Interface mutations in a minibinder designed against a Brevibacterium GNAT family acetyltransferase

Target sequence: MAQSHFIVRMTQNDWSRVRAIRLASLKDAPAAFGGSYERESQVDEAKWRERVETATTFMCVKQGHDIGFATFAVRDGCADLGGTWVHPAHRGHGAVDALINAVFTEAQRAGYAEIRLRVFEENQRAIGAYLRLGFRMTGEIDRLPDGREALYMVHTFG

Starting binder, 66 residues: SSELVQDIKNMIRDRFEKFGAGAVGDIKLTLYDNMKDPEIRDDMEEALEALPELLEEHKAKEAAKQ

Backbone model:
């Protein structure tokens, strides 16, 4: 079958869908993300609307279901690929590629020559996907208090 | 595929239902974003071509509620 998913840009009015997919990602892969399900489940509508306003969330939709997301943000003057997740049942069919390509397009539209991300060292599946999509390790490491290392990766456009 | 085009049209109908006719701009942006993917570009173009009809369908539905 041909591709059956597509990407939707979320607006402030989509805050509840963004909340739902983010919480699903934390439930599925709590070690892969810097947040916690318990903490983020307490975040109210006003704060979620603010998050959706200050960073752009792309949702991957298949047959009316939200199956994954990726986030574009600007941090310290740099384009940043933020939270990225695809539901396990839908992996391996191009959804993560579609999401990240939408983020690449947004970063280029905003005038950035490159985009950065941080990924925990133990998240080897995500690292493999990022390498496939043209990211490279910068060598910069952010060591967290719990002993985990967040590795910086960068993709240069063009 | 006709299944994907139908799913896109249903998304458009849902956004009109939830956000009204003012959703046209966001819908167009979504369609244009997806046209960068060659596997689904034709499907997105078909949905874009149908957008005026879907908007009129929504307006007729709203008028019938009066």
């Amino acid at each position: 079958m041909a591709q059956s998913h597509f990407i939707v840009r979320m607006t402030q009015n989509d805050w509840s869908r963004v909340r739902a997919i983010r919480l699903a990602s934390l439930k599925d892969a709590p070690a892969a993300f810097g947040g916690s399900y318990e903490r983020e489940s307490q975040v109210d509508e006003a704060k979620w609307r603010e998050r959706v306003e200050t960073a752009t969330t792309f949702m991957c939709v298949k047959q009316g279901h939200d199956i994954g997301f990726a986030t574009f943000a600007v941090r310290d003057g740099c384009a940043d690929l933020g939270g990225t997740w695809v539901h396990p049942a839908h992996r391996g069919h191009g959804a993560v590629d579609a999401l990240i390509n939408a983020v690449f397009t947004e970063a280029q539209r905003a005038g950035y020559a490159e985009i950065r991300l941080r990924v925990f060292e133990e998240n080897q599946r995500a690292i493999g996907a990022y390498l496939r999509l043209g990211f490279r390790m910068t060598g910069e490491i952010d060591r967290l208090p719990d002993g985990r290392e967040a590795l910086y990766m960068v993709h240069t456009f063009g | 595929s006709s299944e994907l085009v139908q799913d896109i049209k249903n998304m458009i109908r849902d956004r009109f239902e939830k956000f009204g006719a003012g959703a046209v701009g966001d819908i167009k942006l979504t369609l244009y974003d997806n046209m960068k993917d060659p596997e689904i570009r034709d499907d997105m173009e078909e949905a874009l071509e149908a957008l005026p009809e879907l908007l009129e369908e929504h307006k007729a539905k709203e008028a019938a509620k009066q």

The site centers on the target strand running from F6 to M10, flanked by loop residues Q3, S4, H5, N13, D14 and Q63 and helical residues R17, T105 and R109. The binder has three helices. Helix 1 lies over target F6, helix 2 meets the strand and reaches T105 and R109, and the loop before helix 3 sits by Q3. All structures and binding effects described here are inferred by computation, and none has been observed experimentally. Each variant is made from, and compared with, the current lead, initially the starting binder. Mutations always refer to the binder.

The first variant is N34F+I40L. N34, in helix 2, packs against target F6 and I7 and hydrogen bonds to the I7 backbone, while loop residue I40 rests on target Q3. The pair is predicted to be strongly deleterious, and no reliable complex emerges. Phenylalanine cannot make the side-chain hydrogen bonds of asparagine, a plausible cause, although I40L may contribute.

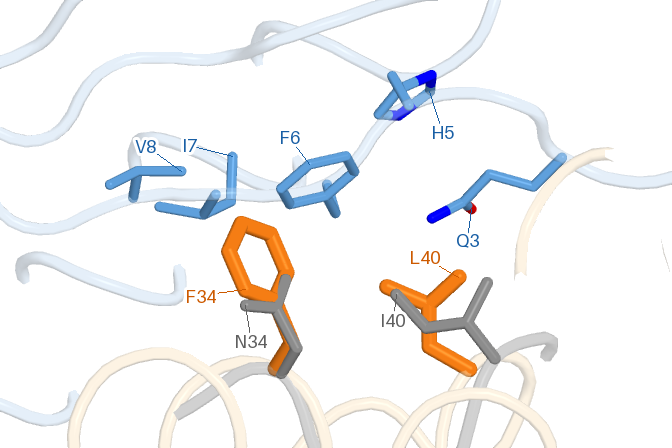
N34F+I40L is laid onto the earlier design's pose near target Q3, F6 and I7, with old side chains gray, new ones orange and target residues blue. Here and below, any dashes link polar atoms that lie close in one sampled model; the text counts only contacts that most of the models share.

M11T+M44Q replaces two methionines, in helices 1 and 3, that both touch target F6. Computed binding goes down sharply, leaving the binder's placement uncertain. A short threonine and a polar glutamine probably make a poorer hydrophobic cover for the aromatic ring.

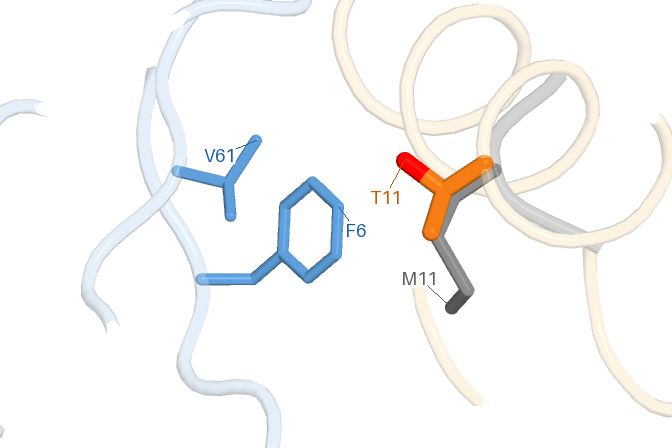
M11T is shown with target F6 and V61.

E39D+I40S alters the loop, where E39 grazes target Q3 and I40 packs against it. The result is a predicted loss. D39 only brushes target M1 and Q3, and S40 hardly reaches Q3. Binder L4 shifts from target S4 to Q3, and M44 leaves F6. Serine may be too small to hold this end of the interface in place.

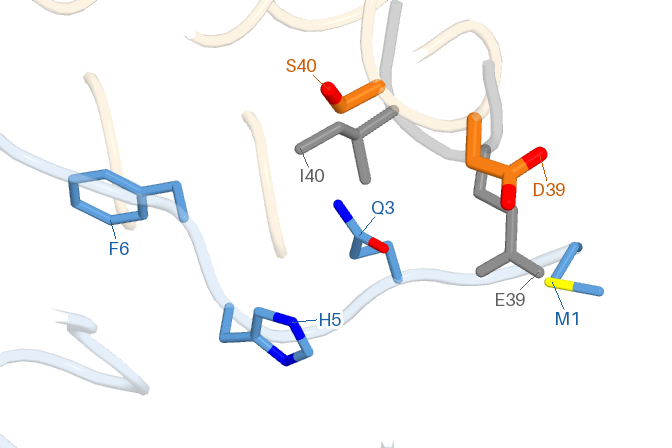
E39D+I40S is shown with target M1, Q3, H5 and F6.

In D7W+L29N, the helix 1 aspartate being replaced lies against target Q63, and the helix 2 leucine lightly touches target R9. A large loss is predicted, with no dependable binding geometry. Tryptophan may crowd the Q63 loop, but its effect cannot be separated from that of L29N.

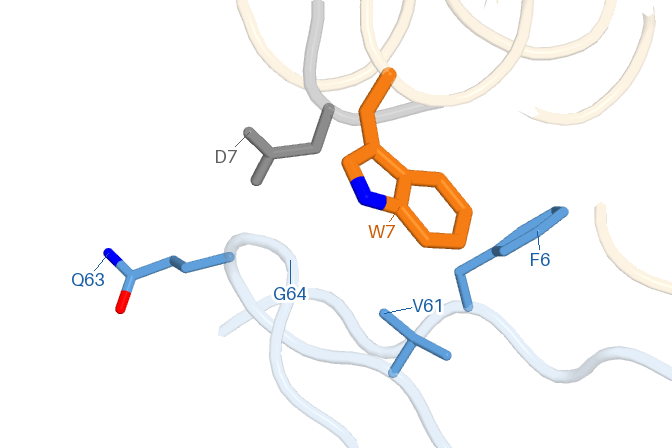
D7W is shown with target F6, V61, Q63 and G64.

E3D+F19V changes both ends of helix 1. E3 has no steady contact at this stage, and F19 packs on target N13. The combination is predicted to be neutral, and the lead is kept. D3 remains free and V19 barely reaches N13. Binder M11 gains target V8, but the D33 salt bridge to target R9 and the K36 contact with target T105 disappear, and binder D14 nears the like-charged target D14. The large ring at position 19 appears dispensable.

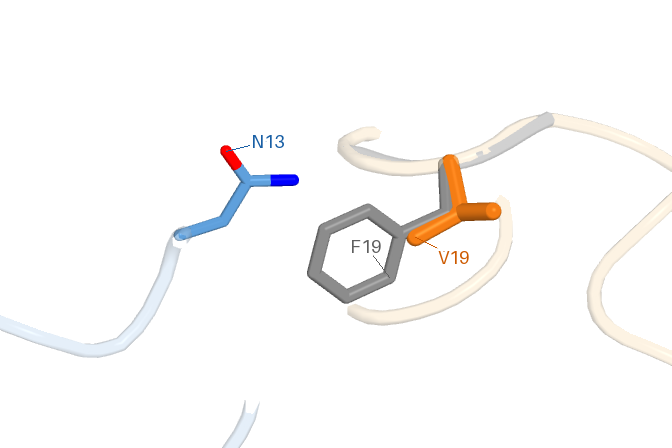
F19V is shown with target N13, with the old binder laid onto the new pose.

E39L+I40H returns to the two loop residues beside target Q3. Computed binding falls steeply. H40 hydrogen bonds to the backbone of target H5, but L39 makes no steady contact, and three binder contacts vanish: L4 with S4, D37 with Q3 and M44 with F6. The new bond seemingly cannot pay for the disturbance around it.

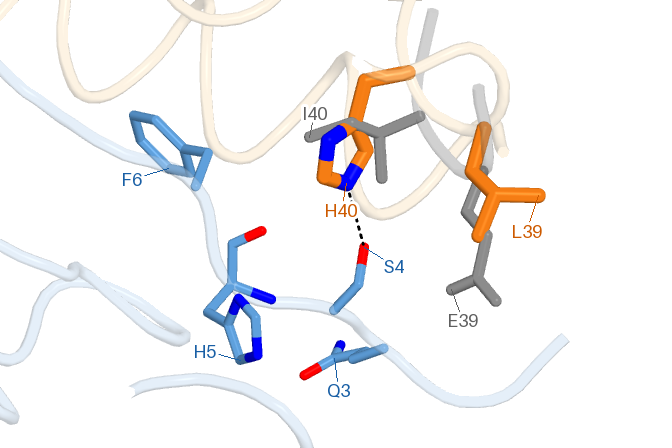
E39L+I40H is shown with target Q3, S4, H5 and F6.

I8V removes one methyl group from a helix 1 residue that packs on target F6. This mutation is predicted to be beneficial, and the variant becomes the current lead. Binder V8 still touches F6, while M44 no longer does. The smaller branched side chain may let the helix settle more comfortably over the ring, though the contacts alone do not explain the gain.

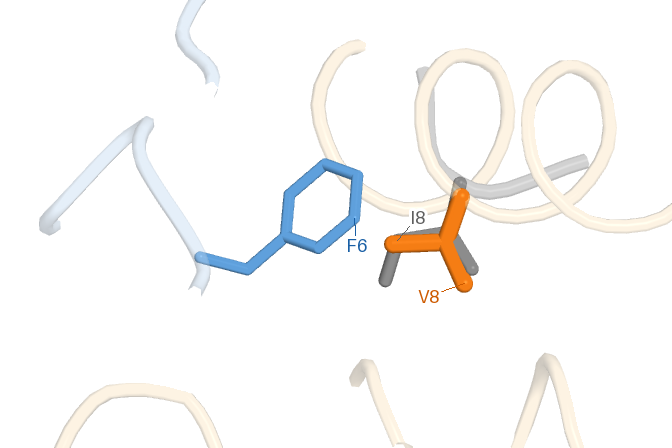
I8V is shown with target F6.

E3V+D37H replaces two acidic residues. In the current lead, E3 packs against and hydrogen bonds to target Q63, and loop residue D37 hydrogen bonds to target Q3. Computed binding goes down. V3 only skims Q63, and H37 lies loosely near target A98 and N101. Losing both hydrogen bonds to the target's glutamines is the likely cost.

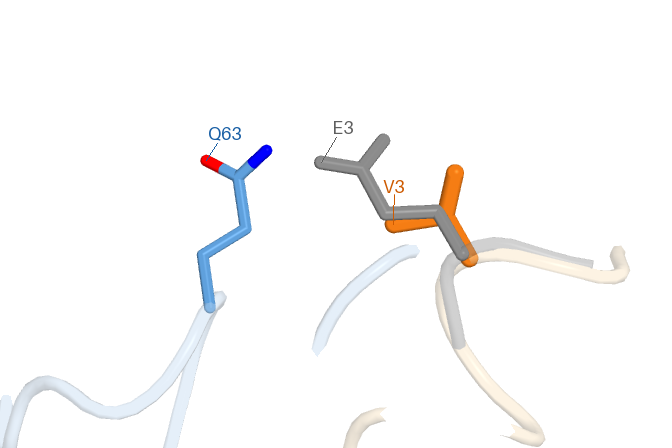
E3V is shown with target Q63.

D14L+K18V puts hydrophobic side chains at two helix 1 positions with no steady target contact. Predicted binding is essentially unchanged, so the lead stays. Neither new residue engages the target, consistent with both positions lying outside the interface.

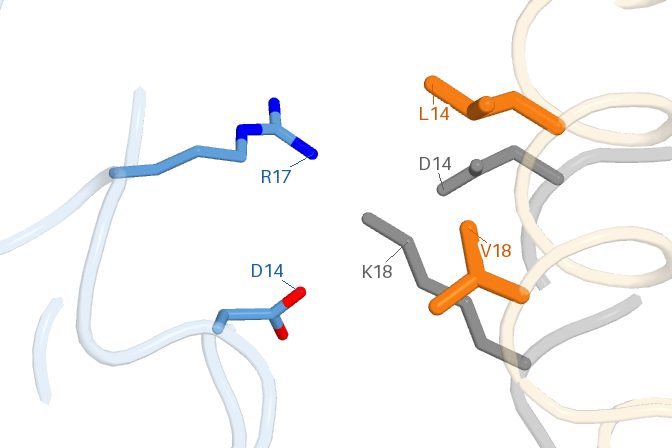
D14L+K18V is shown with target D14 and R17.

L4W+V8L enlarges two helix 1 residues, L4 on target S4 and V8 on target F6. The model predicts a large loss and cannot place the binder with confidence. Crowding is a reasonable inference, in keeping with the earlier preference for valine over isoleucine at position 8, but either mutation could be responsible.

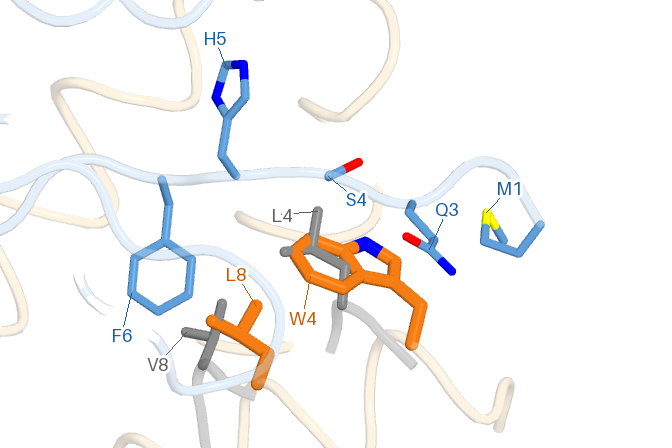
L4W+V8L is shown with target Q3, S4, H5 and F6.

L29W+E39L changes L29, now without a steady contact, and E39, which grazes target Q3. The variant is predicted to be strongly deleterious. W29 packs on target R109 and L39 on Q3, so the added contacts do not account for the result. E39L occurs in two large predicted losses, which casts suspicion on it without isolating it.

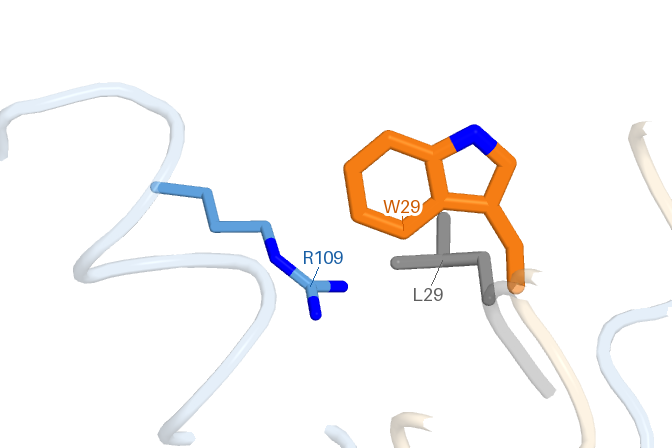
L29W is shown with target R109.

L29E+K36Y modifies helix 2 at the unengaged L29 and at K36, whose positive charge lies close to target R109. A predicted loss follows. E29 forms a salt bridge with target R9, Y36 packs on target T105, and binder T30 hydrogen bonds to the R9 backbone, while binder D7 loses target Q63. Gains along helix 2 may come at the expense of the seating of helix 1.

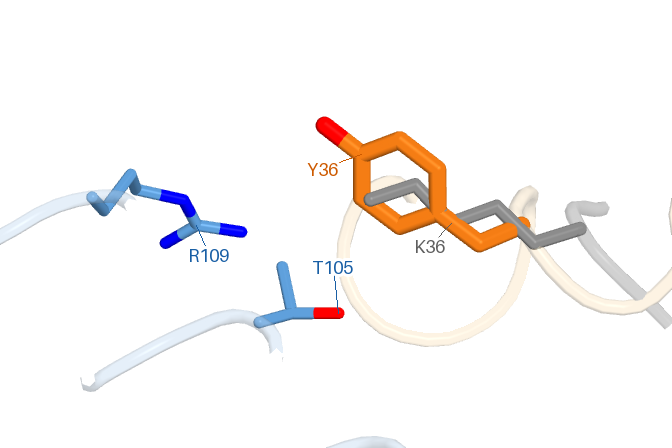
K36Y is shown with target T105 and R109.

N34F+I40L is tried again, now on the lead carrying I8V, where N34 still hydrogen bonds to the target I7 backbone and I40 packs on target Q3. Computed binding again drops sharply, with no trustworthy pose. Valine at position 8 evidently does not make up for the changes.

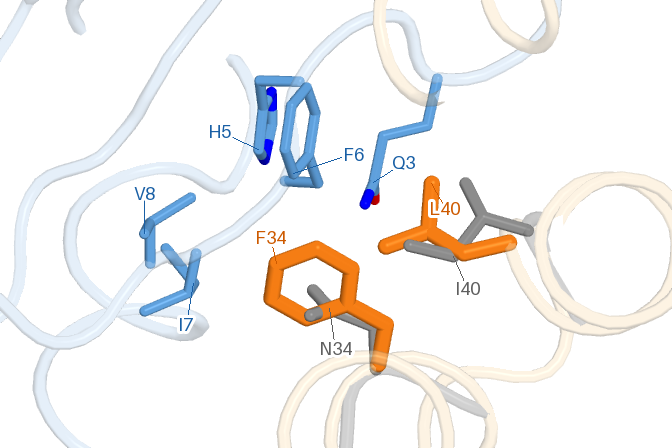
N34F+I40L is laid onto the earlier design's pose near target Q3, F6, I7 and V8.

E3Q+D33K neutralizes E3, the partner of target Q63, and reverses the charge of helix 2 residue D33, which forms a salt bridge with target R109. The predicted loss is large, and no well-defined complex results. Glutamine can still hydrogen bond, so a lysine facing target R9 and R109 is the likelier, though unproven, cause.

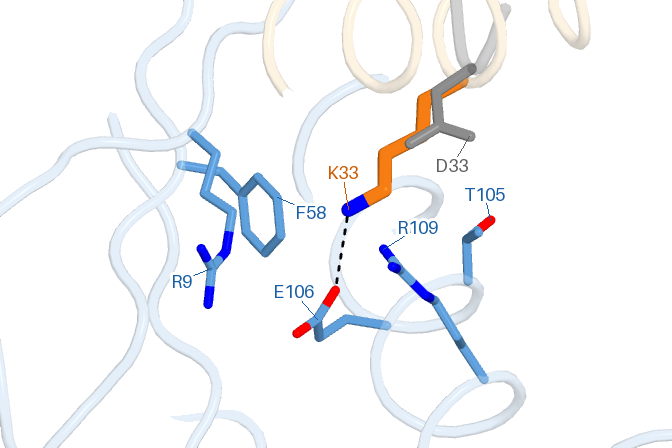
D33K is shown with target R9, T105, E106 and R109.

M11F+E53A replaces M11, which packs on target F6, and E53, a helix 3 residue with no steady contact. Computed binding goes up, and this variant becomes the current lead. F11 packs on both F6 and V8 of the target, whereas A53 makes no contact. A rigid aromatic ring plausibly covers this hydrophobic patch better, although alanine may also help by stabilizing its helix.

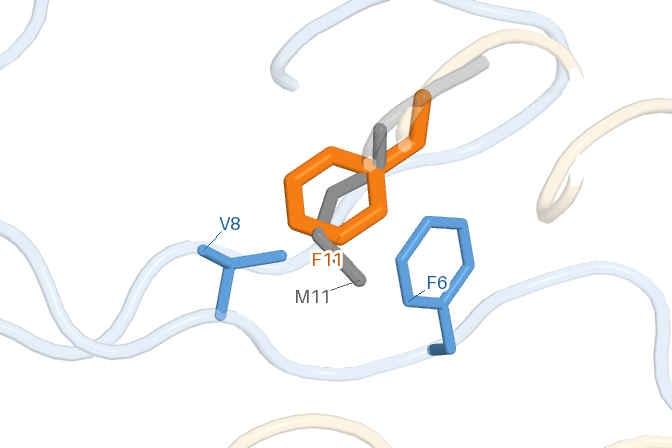
M11F is shown with target F6 and V8.

N34Y+K36R alters N34, which packs on target I7 and bonds to its backbone, and K36, which lies on target T105 near R109. The pair is predicted to be highly deleterious, and the binding mode is unresolved. Tyrosine probably cannot reproduce the short asparagine's bond to the strand, and arginine keeps a positive charge beside R109.

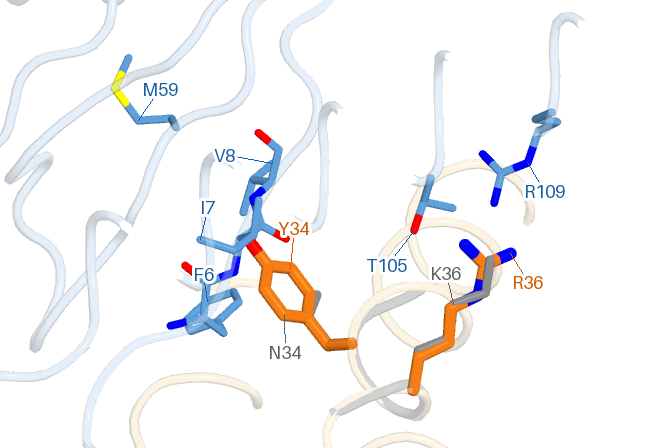
N34Y+K36R is laid onto the earlier design's pose near target F6, I7, T105 and R109.

Y32K+D42E changes one residue in helix 2 and one in helix 3, neither in steady contact with the target. The outcome is a predicted gain, and both mutations enter the lead. K32 and E42 also stay off the interface, so contacts offer no explanation. Both residue types favor helices and might steady the binder's fold.

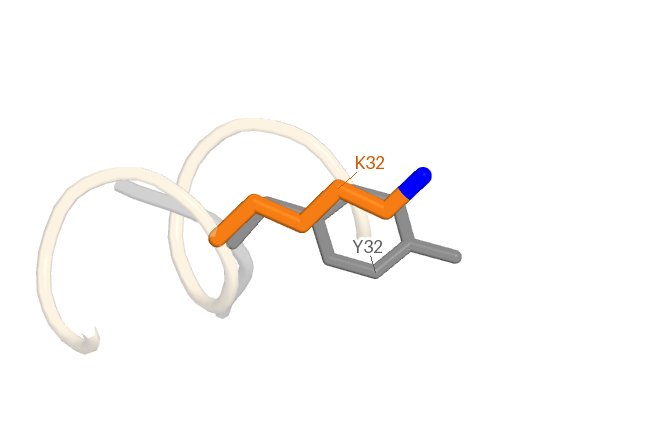
Y32K is shown with no target residue close enough to be drawn.

The best design overall carries I8V+M11F+Y32K+D42E+E53A. It has a confidently modelled interface and a large predicted gain over the starting binder.

Final sequence: SSELVQDVKNFIRDRFEKFGAGAVGDIKLTLKDNMKDPEIREDMEEALEALPALLEEHKAKEAAKQ

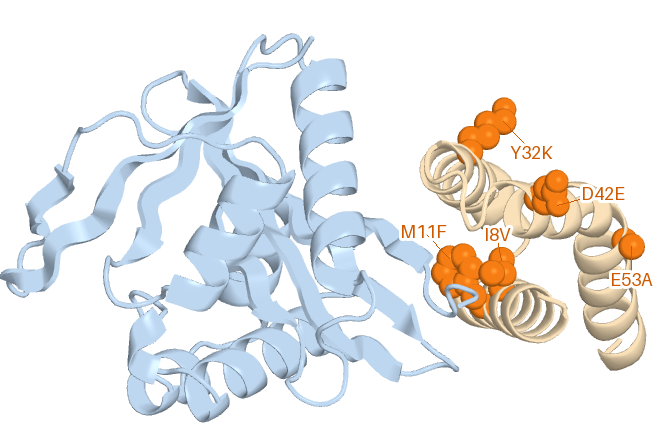
The whole final complex is shown with the target pale blue, the binder pale orange and the side chains that differ from the start as orange spheres.

The predictions favor a binder that covers target F6 and V8 with fitted hydrophobic side chains: a small valine at position 8 and an aromatic ring at 11, supported by T30 on target V8. They favor asparagine at 34 to bond with the target I7 backbone, and an acid at 33 facing target R109. At the edges, E3 and D7 hydrogen bond with target Q63, D37 and I40 hold target Q3, L4 lies on target S4 and H5, and R15 pairs with target D14. Binder positions 14, 18 and 19 appear tolerant.

The changes to avoid are aromatics at 34, a positive charge at 33, added bulk at 4, 7 or 8, a small polar residue at 11, and replacements at 29 or in the loop at 37, 39 and 40. These cautions all rest on paired mutations, so individual blame is uncertain. New contacts at the periphery repeatedly accompany predicted losses, and the predictions favor preserving the existing hydrogen bonds while refining the fit around target F6.